Engineer: A phenylalanine in one of the target's loops sits in the middle of this site. The target is a thioredoxin domain-containing protein from Bacillaceae, and the binder is a nanobody, numbered sequentially along its chain.

Target sequence: MVPIQSLDEFYSLISDNDVAVLLVKTNGCSVCDAVEQQLEDGAVEDPEVPAVRIKLEDVPEFSGEYLVFSAPTVLLFIEGKEYWRGSRFVRFDEMNQMISSYKAE

Starting nanobody: QVQLQESGGGLVQAGGSLRLSCAASGSTFNIYGMGWYRQAPGKEREFVAAILDNDNKTYADSVKGRFTISRDNAKNTVYLQMNSLKPEDTAVYYCAVLESPEDFEPYWGQGTQVTVSS

A model of the two together, with the target as the first chain:
Amino acid sequence: MVPIQSLDEFYSLISDNDVAVLLVKTNGCSVCDAVEQQLEDGAVEDPEVPAVRIKLEDVPEFSGEYLVFSAPTVLLFIEGKEYWRGSRFVRFDEMNQMISSYKAE
Amino acid sequence: QVQLQESGGGLVQAGGSLRLSCAASGSTFNIYGMGWYRQAPGKEREFVAAILDNDNKTYADSVKGRFTISRDNAKNTVYLQMNSLKPEDTAVYYCAVLESPEDFEPYWGQGTQVTVSS
Repeated sequence: MVPIQSLDEFYSLISDNDVAVLLVKTNGCSVCDAVEQQLEDGAVEDPEVPAVRIKLEDVPEFSGEYLVFSAPTVLLFIEGKEYWRGSRFVRFDEMNQMISSYKAE
Repeated sequence: QVQLQESGGGLVQAGGSLRLSCAASGSTFNIYGMGWYRQAPGKEREFVAAILDNDNKTYADSVKGRFTISRDNAKNTVYLQMNSLKPEDTAVYYCAVLESPEDFEPYWGQGTQVTVSS
């Protein structure tokens, strides 16, 4: 997955893409690693939707900016705004339904 | 619902220390993470520190190395140890908690004033 190393990189991503998926993780988190693997294995069904990763050790302000107090957390951004999140037991079927609904209009 | 009570603020000389407490009551606190924020007069509220549900800790760059976040789950209390205080740390300090990890809207405490004189 593409690593995001700063808030500015993240703002550019959601400005450049109508739909984006973000994994927020920490070091030493086996559940985070499992969710990352699911995302690398195609958990985001739409191939045009980027999936990126933030490690809170690299971008600690992300936790405060987006109120992420659980790891892993997967966030769905649509038109620069957060529309959905999942933590720990991520329901990718729900996320993919929201993406599909947005793109079908 | 979750209720939050901050305490430990006050007036302190630059270079001094304070320890803030945030006591939570309600059903969700001891299984979820918490954050500290601060707001100086005429400025936007800014992130200070968070402790996640997996005990990982994050700090804003401006406080890293000087502030330490911790919690006591038996007391449903989060602490912010503030060392080497500077006048720039003067603000009202708020704790925040989400009722569940999927919520977007936090519960905020009422705040505790920290004033650091030069």

How do the two meet?

Analyst: All structures and binding effects here are computed, with nothing measured. That phenylalanine is the target's Phe69, surrounded by the binder's Tyr37, Ala50, Leu52 and Leu98. The binder's CDR2 runs along that loop and also reaches the target's Thr26, Leu56 and Pro60. Framework residues Tyr37 and Phe47 cover the target helix around Gly64, while CDR3 meets the target's Leu67 and the strand from Glu82 to Ser87. This design is our first baseline.

Engineer: What happens in the first step, with Leu52Thr and Asn54Ser in CDR2?

Analyst: The pair is predicted to be very harmful, and the baseline stays. The binder's Leu52 lies against the target's Leu56 and Phe69, and its Asn54 hydrogen-bonds to the target's Thr26. The variant has no reliable placement on the target. Shortening both side chains may loosen two neighbouring supports at once.

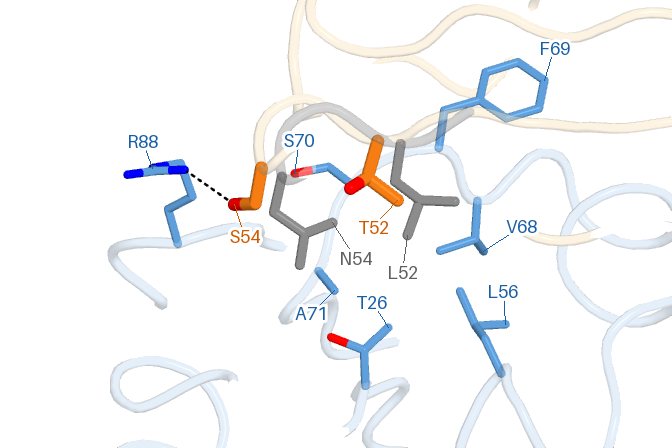
Leu52Thr and Asn54Ser near the target's Thr26, Leu56 and Phe69, with old side chains in gray, new ones in orange and target residues in blue. These views use one predicted model apiece and draw its polar contacts as dashes; the discussion ignores those that don't recur across predictions.

Engineer: And Tyr59Trp, also in CDR2?

Analyst: It is predicted to be harmless, with no real gain, so it is not kept. Either ring only grazes the target's Pro60, which probably explains the tolerance. Elsewhere, the binder's Tyr32 gains a hydrogen bond to the target's Arg88, and its Thr58 reaches the target's Ser63, without evident benefit.

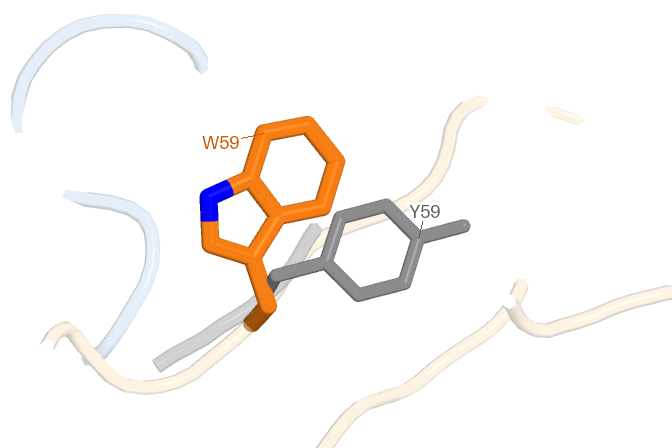
Tyr59Trp, with no target residue close enough to be drawn.

Engineer: What about Leu52Thr with Pro106Ala in CDR3?

Analyst: That is predicted to be harmful and is dropped. The binder's Thr52 still touches the target's Phe69 but no longer reaches Leu56, while its Ala106 keeps proline's contact with the target's Leu67. The binder's Phe47 also loses the target's Glu61. A small polar residue plausibly fills leucine's hydrophobic space poorly, though neither change is isolated.

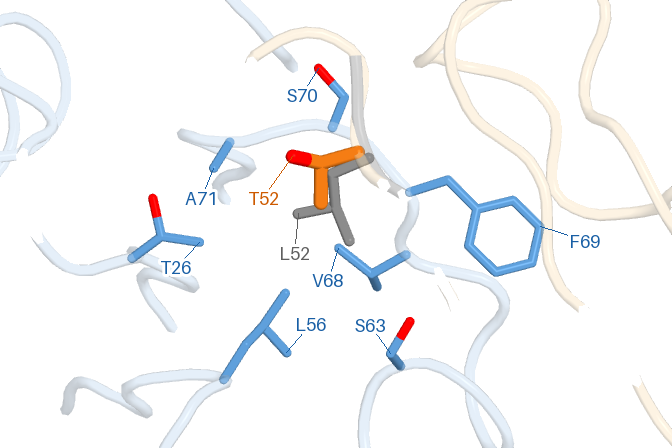
Leu52Thr beside the target's Leu56, Phe69 and Ser70.

Engineer: How do Gly35Trp in CDR1 and Asp53Met in CDR2 fare?

Analyst: They are predicted to be severely harmful, and both are discarded. The binder's Asp53 makes a backbone-to-backbone hydrogen bond with the target's Phe69, hydrogen-bonds to Ser70 and the Ala71 backbone, and forms a salt bridge with Arg88. Methionine cannot reproduce that side-chain chemistry. The binder's Gly35 lies just by the target's Phe69, where tryptophan may not fit. The variant's binding geometry is uncertain, so both explanations are inferences.

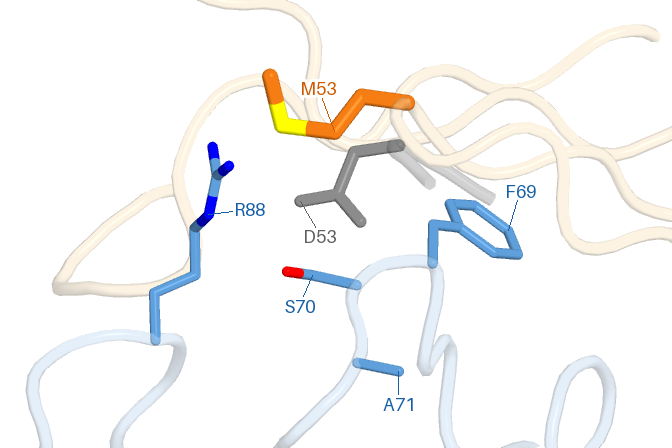
Asp53Met, laid onto the baseline's pose, with the target's Phe69, Ser70, Ala71 and Arg88.

Engineer: Suppose the changes are Asp53His and Asn54Thr?

Analyst: This step is predicted to be very harmful, leaving the baseline in place. No dependable complex emerges. Histidine can hydrogen-bond, but it is larger than aspartate and lacks the negative charge that suits the target's Arg88. Threonine may also fall short of the target's Thr26, which the binder's Asn54 reaches.

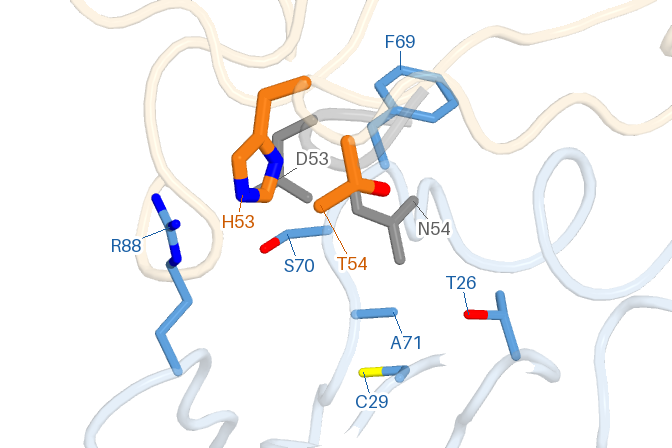
Asp53His and Asn54Thr, laid onto the baseline's pose, near the target's Thr26, Ser70 and Arg88.

Engineer: What of Asp53Trp with Thr58Phe, both in CDR2?

Analyst: The combination is predicted to be strongly harmful and is set aside. The binder's Thr58 rests on the target's Leu56 and Pro60, and Asp53 fits closely against the target's Ser70. Either large ring could crowd its site, but without a trustworthy structure the blame cannot be divided.

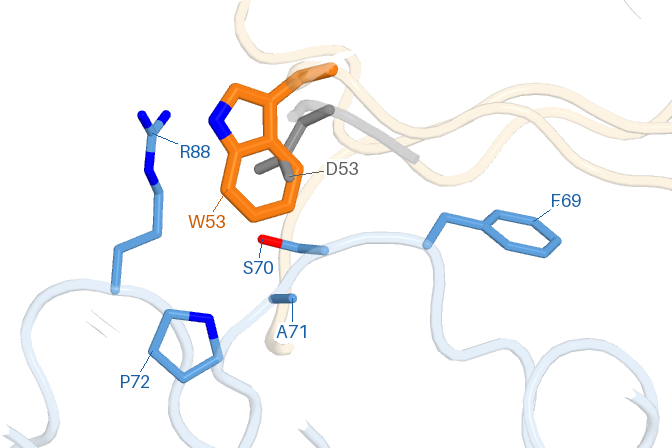
Asp53Trp, laid onto the baseline's pose, among the target's Phe69, Ser70, Ala71 and Arg88.

Engineer: What does Asp103Gly do in CDR3?

Analyst: It is predicted to be harmless but no improvement, so the baseline holds. Aspartate and glycine alike only skim the target's Arg85, suggesting that this charge contributes little. The binder's Pro101 loses contact with the target's Ser87 at no apparent cost.

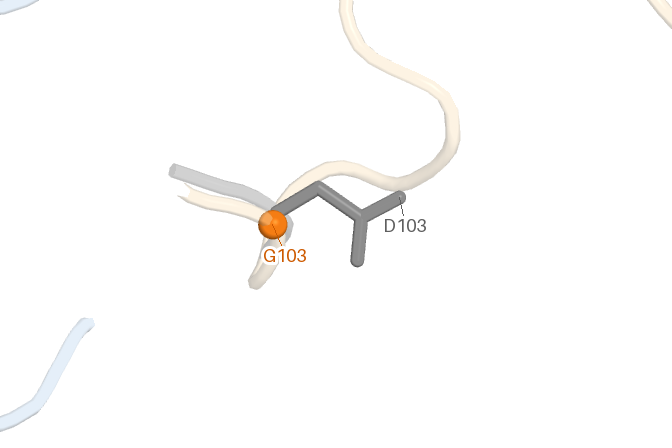
Asp103Gly, with no target residue near enough to appear.

Engineer: And Asn54Ser together with Asn56Arg in CDR2?

Analyst: Together they are predicted to be harmful, and neither stays. Like the asparagine before it, the binder's Arg56 touches the target's Thr26. It adds hydrogen bonds to Thr26 and the Asn27 backbone, plus a salt bridge with Glu57, and the binder's Thr58 bonds to the target's Ser63. However, the binder's Ser54 loses the bond to Thr26 and finds no lasting partner. That loss may dominate, or the flexible arginine may cost more to immobilise than its contacts repay.

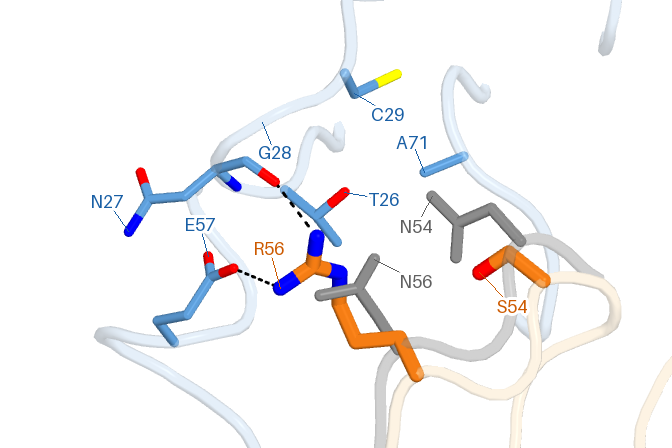
Asn56Arg and Asn54Ser near the target's Thr26, Asn27 and Glu57.

Engineer: How about Thr58Arg with Phe104Tyr in CDR3?

Analyst: This pair is predicted to be very harmful and is not adopted. The variant cannot be positioned with confidence. Arginine puts a long, charged chain where threonine meets the target's nonpolar Leu56 and Pro60. Tyrosine adds a hydroxyl to the ring lying against the target's Glu82 and Arg85. Arginine looks the greater disruption, but that is only chemical reasoning.

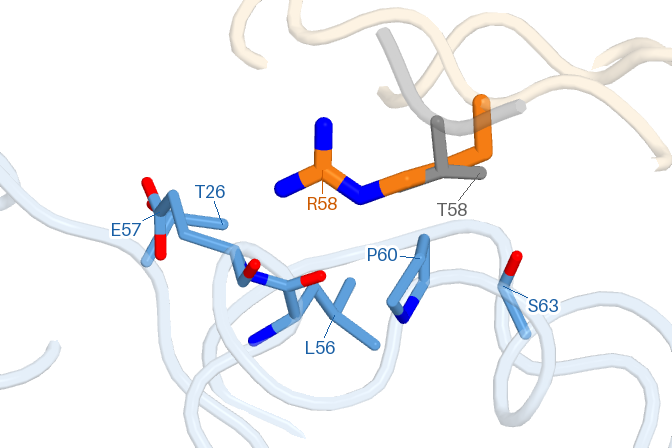
Thr58Arg beside the target's Leu56, Glu57, Pro60 and Ser63.

Engineer: What comes of Asp103Asn and Pro106Ser in CDR3?

Analyst: They are predicted to be harmless, about level with the baseline, which remains. The binder's Asn103 loses the faint contact with the target's Arg85, and its Ser106 only brushes the target's Leu67, where proline sits firmly. The binder's Leu98 also slips off the target's Phe69. These CDR3 contacts appear dispensable.

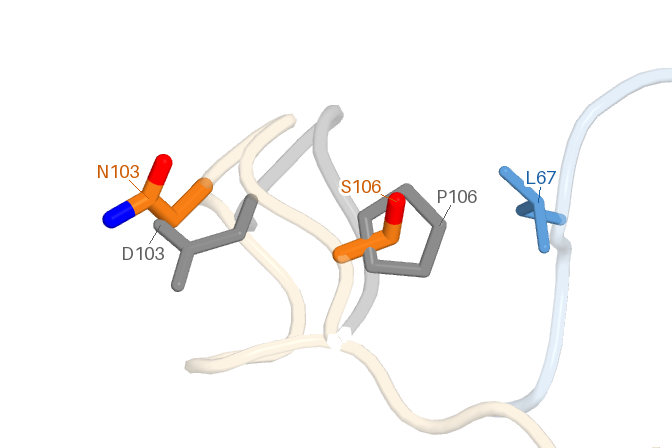
Pro106Ser and Asp103Asn, with the target's Leu67.

Engineer: And Asn56Thr alone?

Analyst: That change is predicted to be helpful, and it enters the baseline. The binder's Thr56 touches the target's Thr26 just as asparagine does. The differences lie nearby, where the binder's Leu52 now meets the target's Ser70 and its Thr58 hydrogen-bonds to the target's Ser63. A compact, branched side chain may help CDR2 settle against the surface.

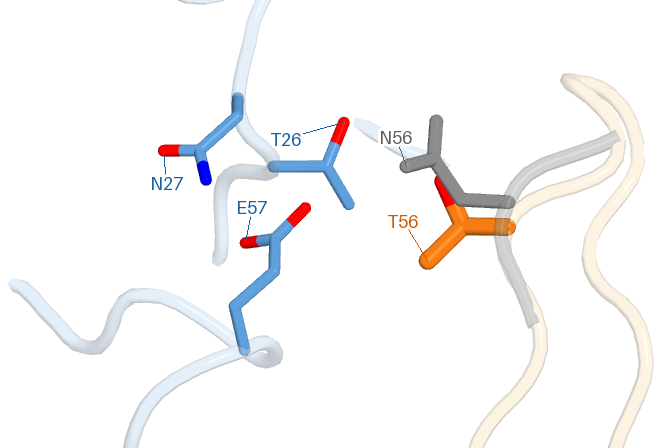
Asn56Thr near the target's Thr26, Asn27 and Glu57.

Engineer: From there, what do Asp53Leu and Tyr59Phe do?

Analyst: They are predicted to be severely harmful, so both are left out. The binder's Leu53 keeps the backbone bond to the target's Phe69 but loses the interactions with Ser70, Ala71 and Arg88. Its Phe59, like tyrosine, hardly reaches the target's Pro60. The likely cause is a nonpolar side chain in a polar niche, although the changes come together.

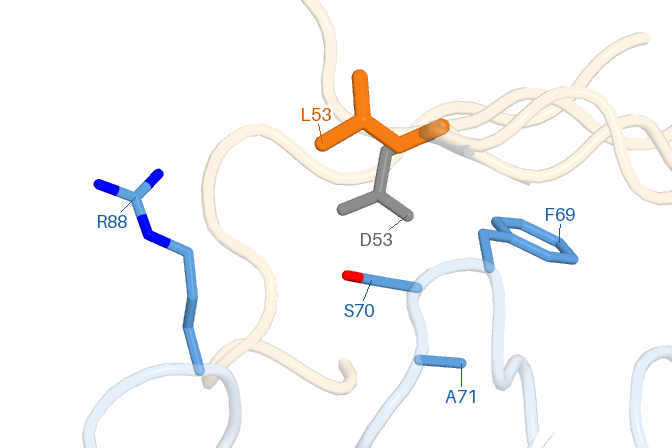
Asp53Leu facing the target's Phe69, Ser70, Ala71 and Arg88.

Engineer: What about Tyr32Gln in CDR1 with Tyr59Trp?

Analyst: This step is predicted to be helpful, and both changes join the baseline. The binder's Tyr32 only grazes the target's Phe69, whereas Gln32 lightly touches Ser70 and Arg88 as well. The binder's Trp59 remains at the fringe of the target's Pro60. Tryptophan alone makes no difference on the starting design, which hints at glutamine, but the background differs and such faint contacts do not explain the gain.

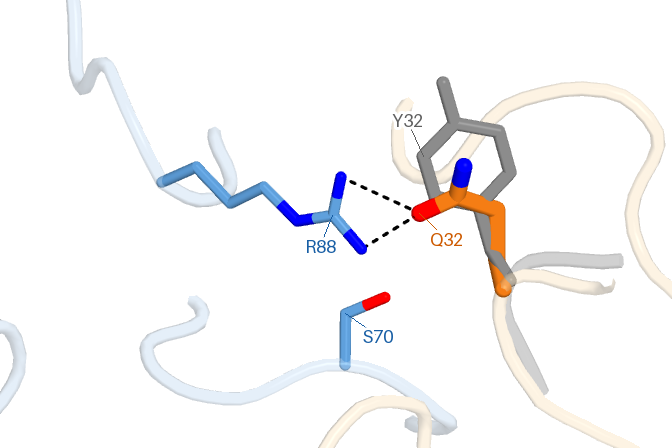
Tyr32Gln near the target's Ser70 and Arg88.

Engineer: How does Asp53Met do by itself?

Analyst: It is predicted to be harmful, and aspartate stays. The binder's Met53 holds the backbone bond to the target's Phe69 but gives up Ser70, Ala71 and Arg88. Closer contact between the binder's Trp59 and the target's Pro60 does not compensate. This isolates the value of the aspartate side chain, and the milder loss suggests that Gly35Trp adds damage in the earlier pairing.

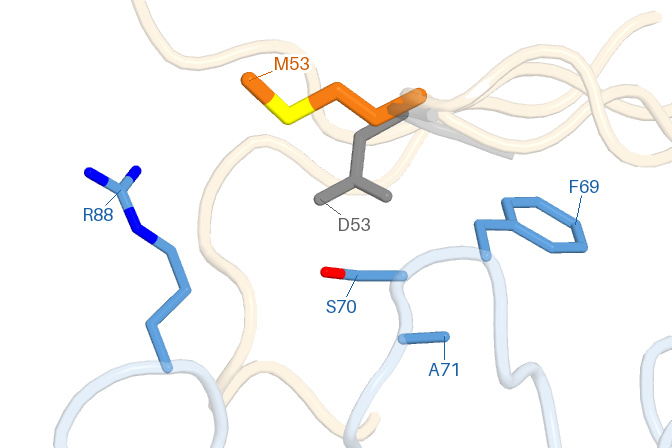
Asp53Met beside the target's Phe69, Ser70, Ala71 and Arg88.

Engineer: And Gly33Lys in CDR1 with Asp53Arg?

Analyst: These are predicted to be very harmful and are not carried forward. No credible arrangement of the complex results. Arginine would replace the partner of the target's Arg88 with a repelling charge. Lysine would add bulk and charge where the binder's Gly33 sits just off the target's Phe69. Either could upset the fit.

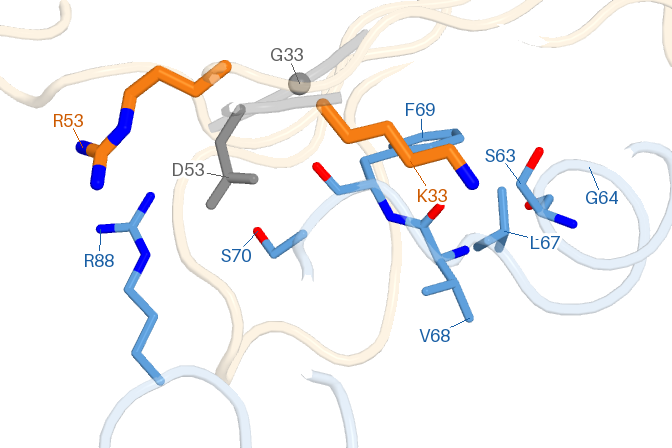
Asp53Arg and Gly33Lys, laid onto the baseline's pose, near the target's Phe69, Ser70 and Arg88.

Engineer: What happens with Thr58Leu and Phe104Tyr?

Analyst: The two are predicted to be helpful and become part of the baseline. The binder's Leu58 gives up threonine's hydrogen bond to the target's Ser63 but covers Leu56 as well as Pro60, a good hydrophobic match. The binder's Phe104 lies along the target's Glu82 to Arg85, while Tyr104 keeps Glu82 and hydrogen-bonds to the Tyr83 backbone.

Elsewhere, the binder's Tyr37 gains contact with the target's Phe69 and its Thr56 with Glu57, while its Leu52 loses Leu56 and Ser70. Neither change can take sole credit, but tyrosine's presence here points to Thr58Arg as the earlier problem.

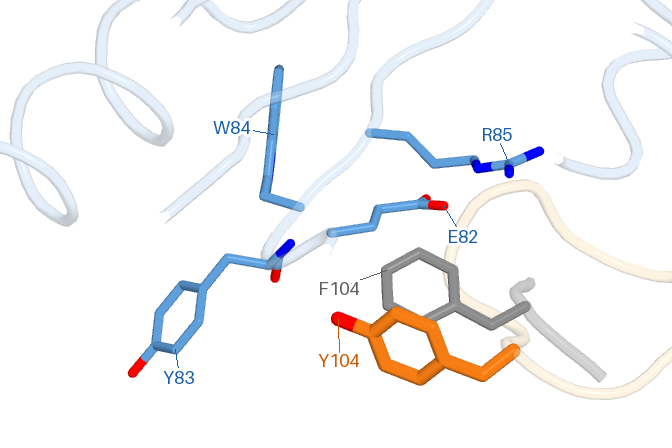
Phe104Tyr along the target's Glu82, Tyr83, Trp84 and Arg85.

Engineer: What does Asp53Thr do on that background?

Analyst: It is predicted to be harmful, so the baseline is unchanged. The binder's Thr53 keeps the hydrogen bonds to the target's Phe69 backbone and Ser70, but loses the snug fit against Ser70 and the bond to the Ala71 backbone. The binder's Tyr37 also leaves the target's Phe69. Aspartate shows no salt bridge to the target's Arg88 in this baseline, so its shape and hydrogen bonding seem to matter beyond that pairing.

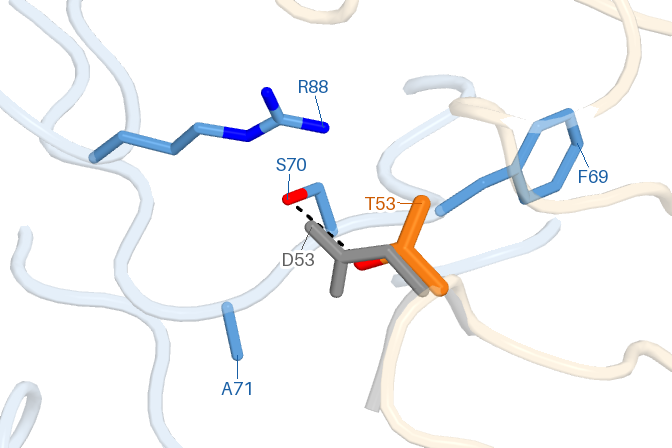
Asp53Thr with the target's Phe69, Ser70, Ala71 and Arg88.

Engineer: And Thr56Lys with Leu58Ile?

Analyst: That pair is predicted to be harmful and is not retained. The binder's Lys56 stays on the target's Thr26 and bonds to the Asn27 backbone, but leaves Glu57. Its Ile58 touches Glu57 besides the target's Leu56 and Pro60. The binder's Leu52 regains the target's Leu56, while its Tyr37 loses Leu67. The contacts give no clear explanation, though this again puts a long, positive side chain at binder position 56.

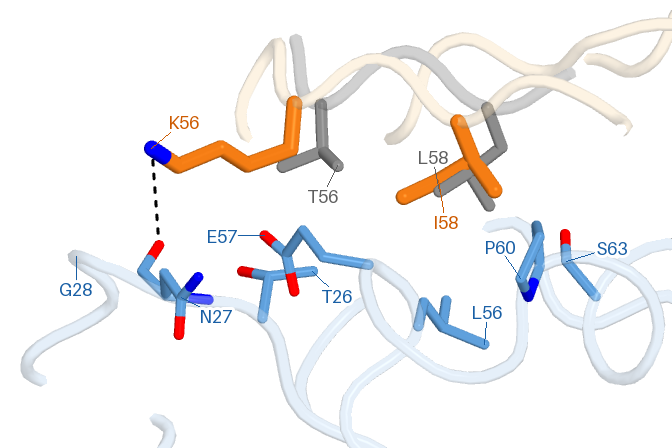
Leu58Ile and Thr56Lys near the target's Thr26, Asn27, Leu56, Glu57 and Pro60.

Engineer: Which design comes out best overall?

Analyst: The one carrying Tyr32Gln, Asn56Thr, Thr58Leu, Tyr59Trp and Phe104Tyr. It is predicted to bind far better than the start, and its interface is modelled with confidence.

Final nanobody: QVQLQESGGGLVQAGGSLRLSCAASGSTFNIQGMGWYRQAPGKEREFVAAILDNDTKLWADSVKGRFTISRDNAKNTVYLQMNSLKPEDTAVYYCAVLESPEDYEPYWGQGTQVTVSS

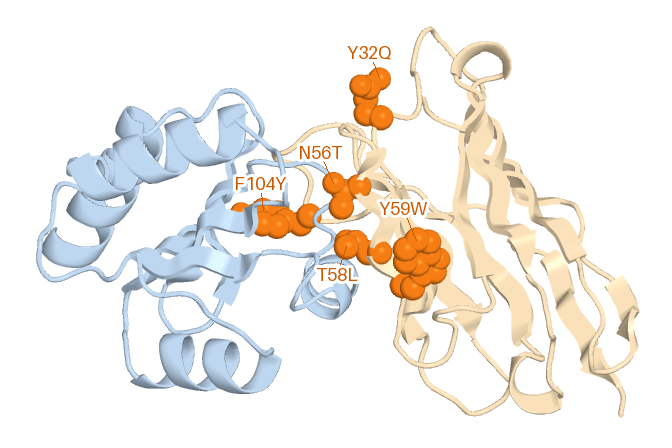
The whole final complex, with the target in pale blue, the binder in pale orange and the side chains that differ from the start as orange spheres.

Engineer: So what does this target want from a binder?

Analyst: The predictions favor a nonpolar surround for the target's Phe69, supplied by the binder's Tyr37, Ala50 and Leu52, and above all an aspartate at binder position 53 to hydrogen-bond with the target's Phe69 to Ala71 stretch. Every variant replacing that aspartate fares worse.

At binder position 56 they favor compact threonine. With less certainty, because the changes come in pairs, they favor Asn54 for the target's Thr26, Leu58 for its Leu56 and Pro60, Tyr104 for its Tyr83 backbone, and Gln32 at the rim. Binder positions 59, 103 and 106 look tolerant.

They argue against shortening the binder's Leu52 or Asn54, adding bulk at its Gly33 or Gly35, placing long positive side chains at 56 or 58, or putting a ring at 58, though this evidence also comes from paired changes. Extra polar contacts alone do not ensure a predicted gain, and the fit of CDR2 against the target appears to matter more.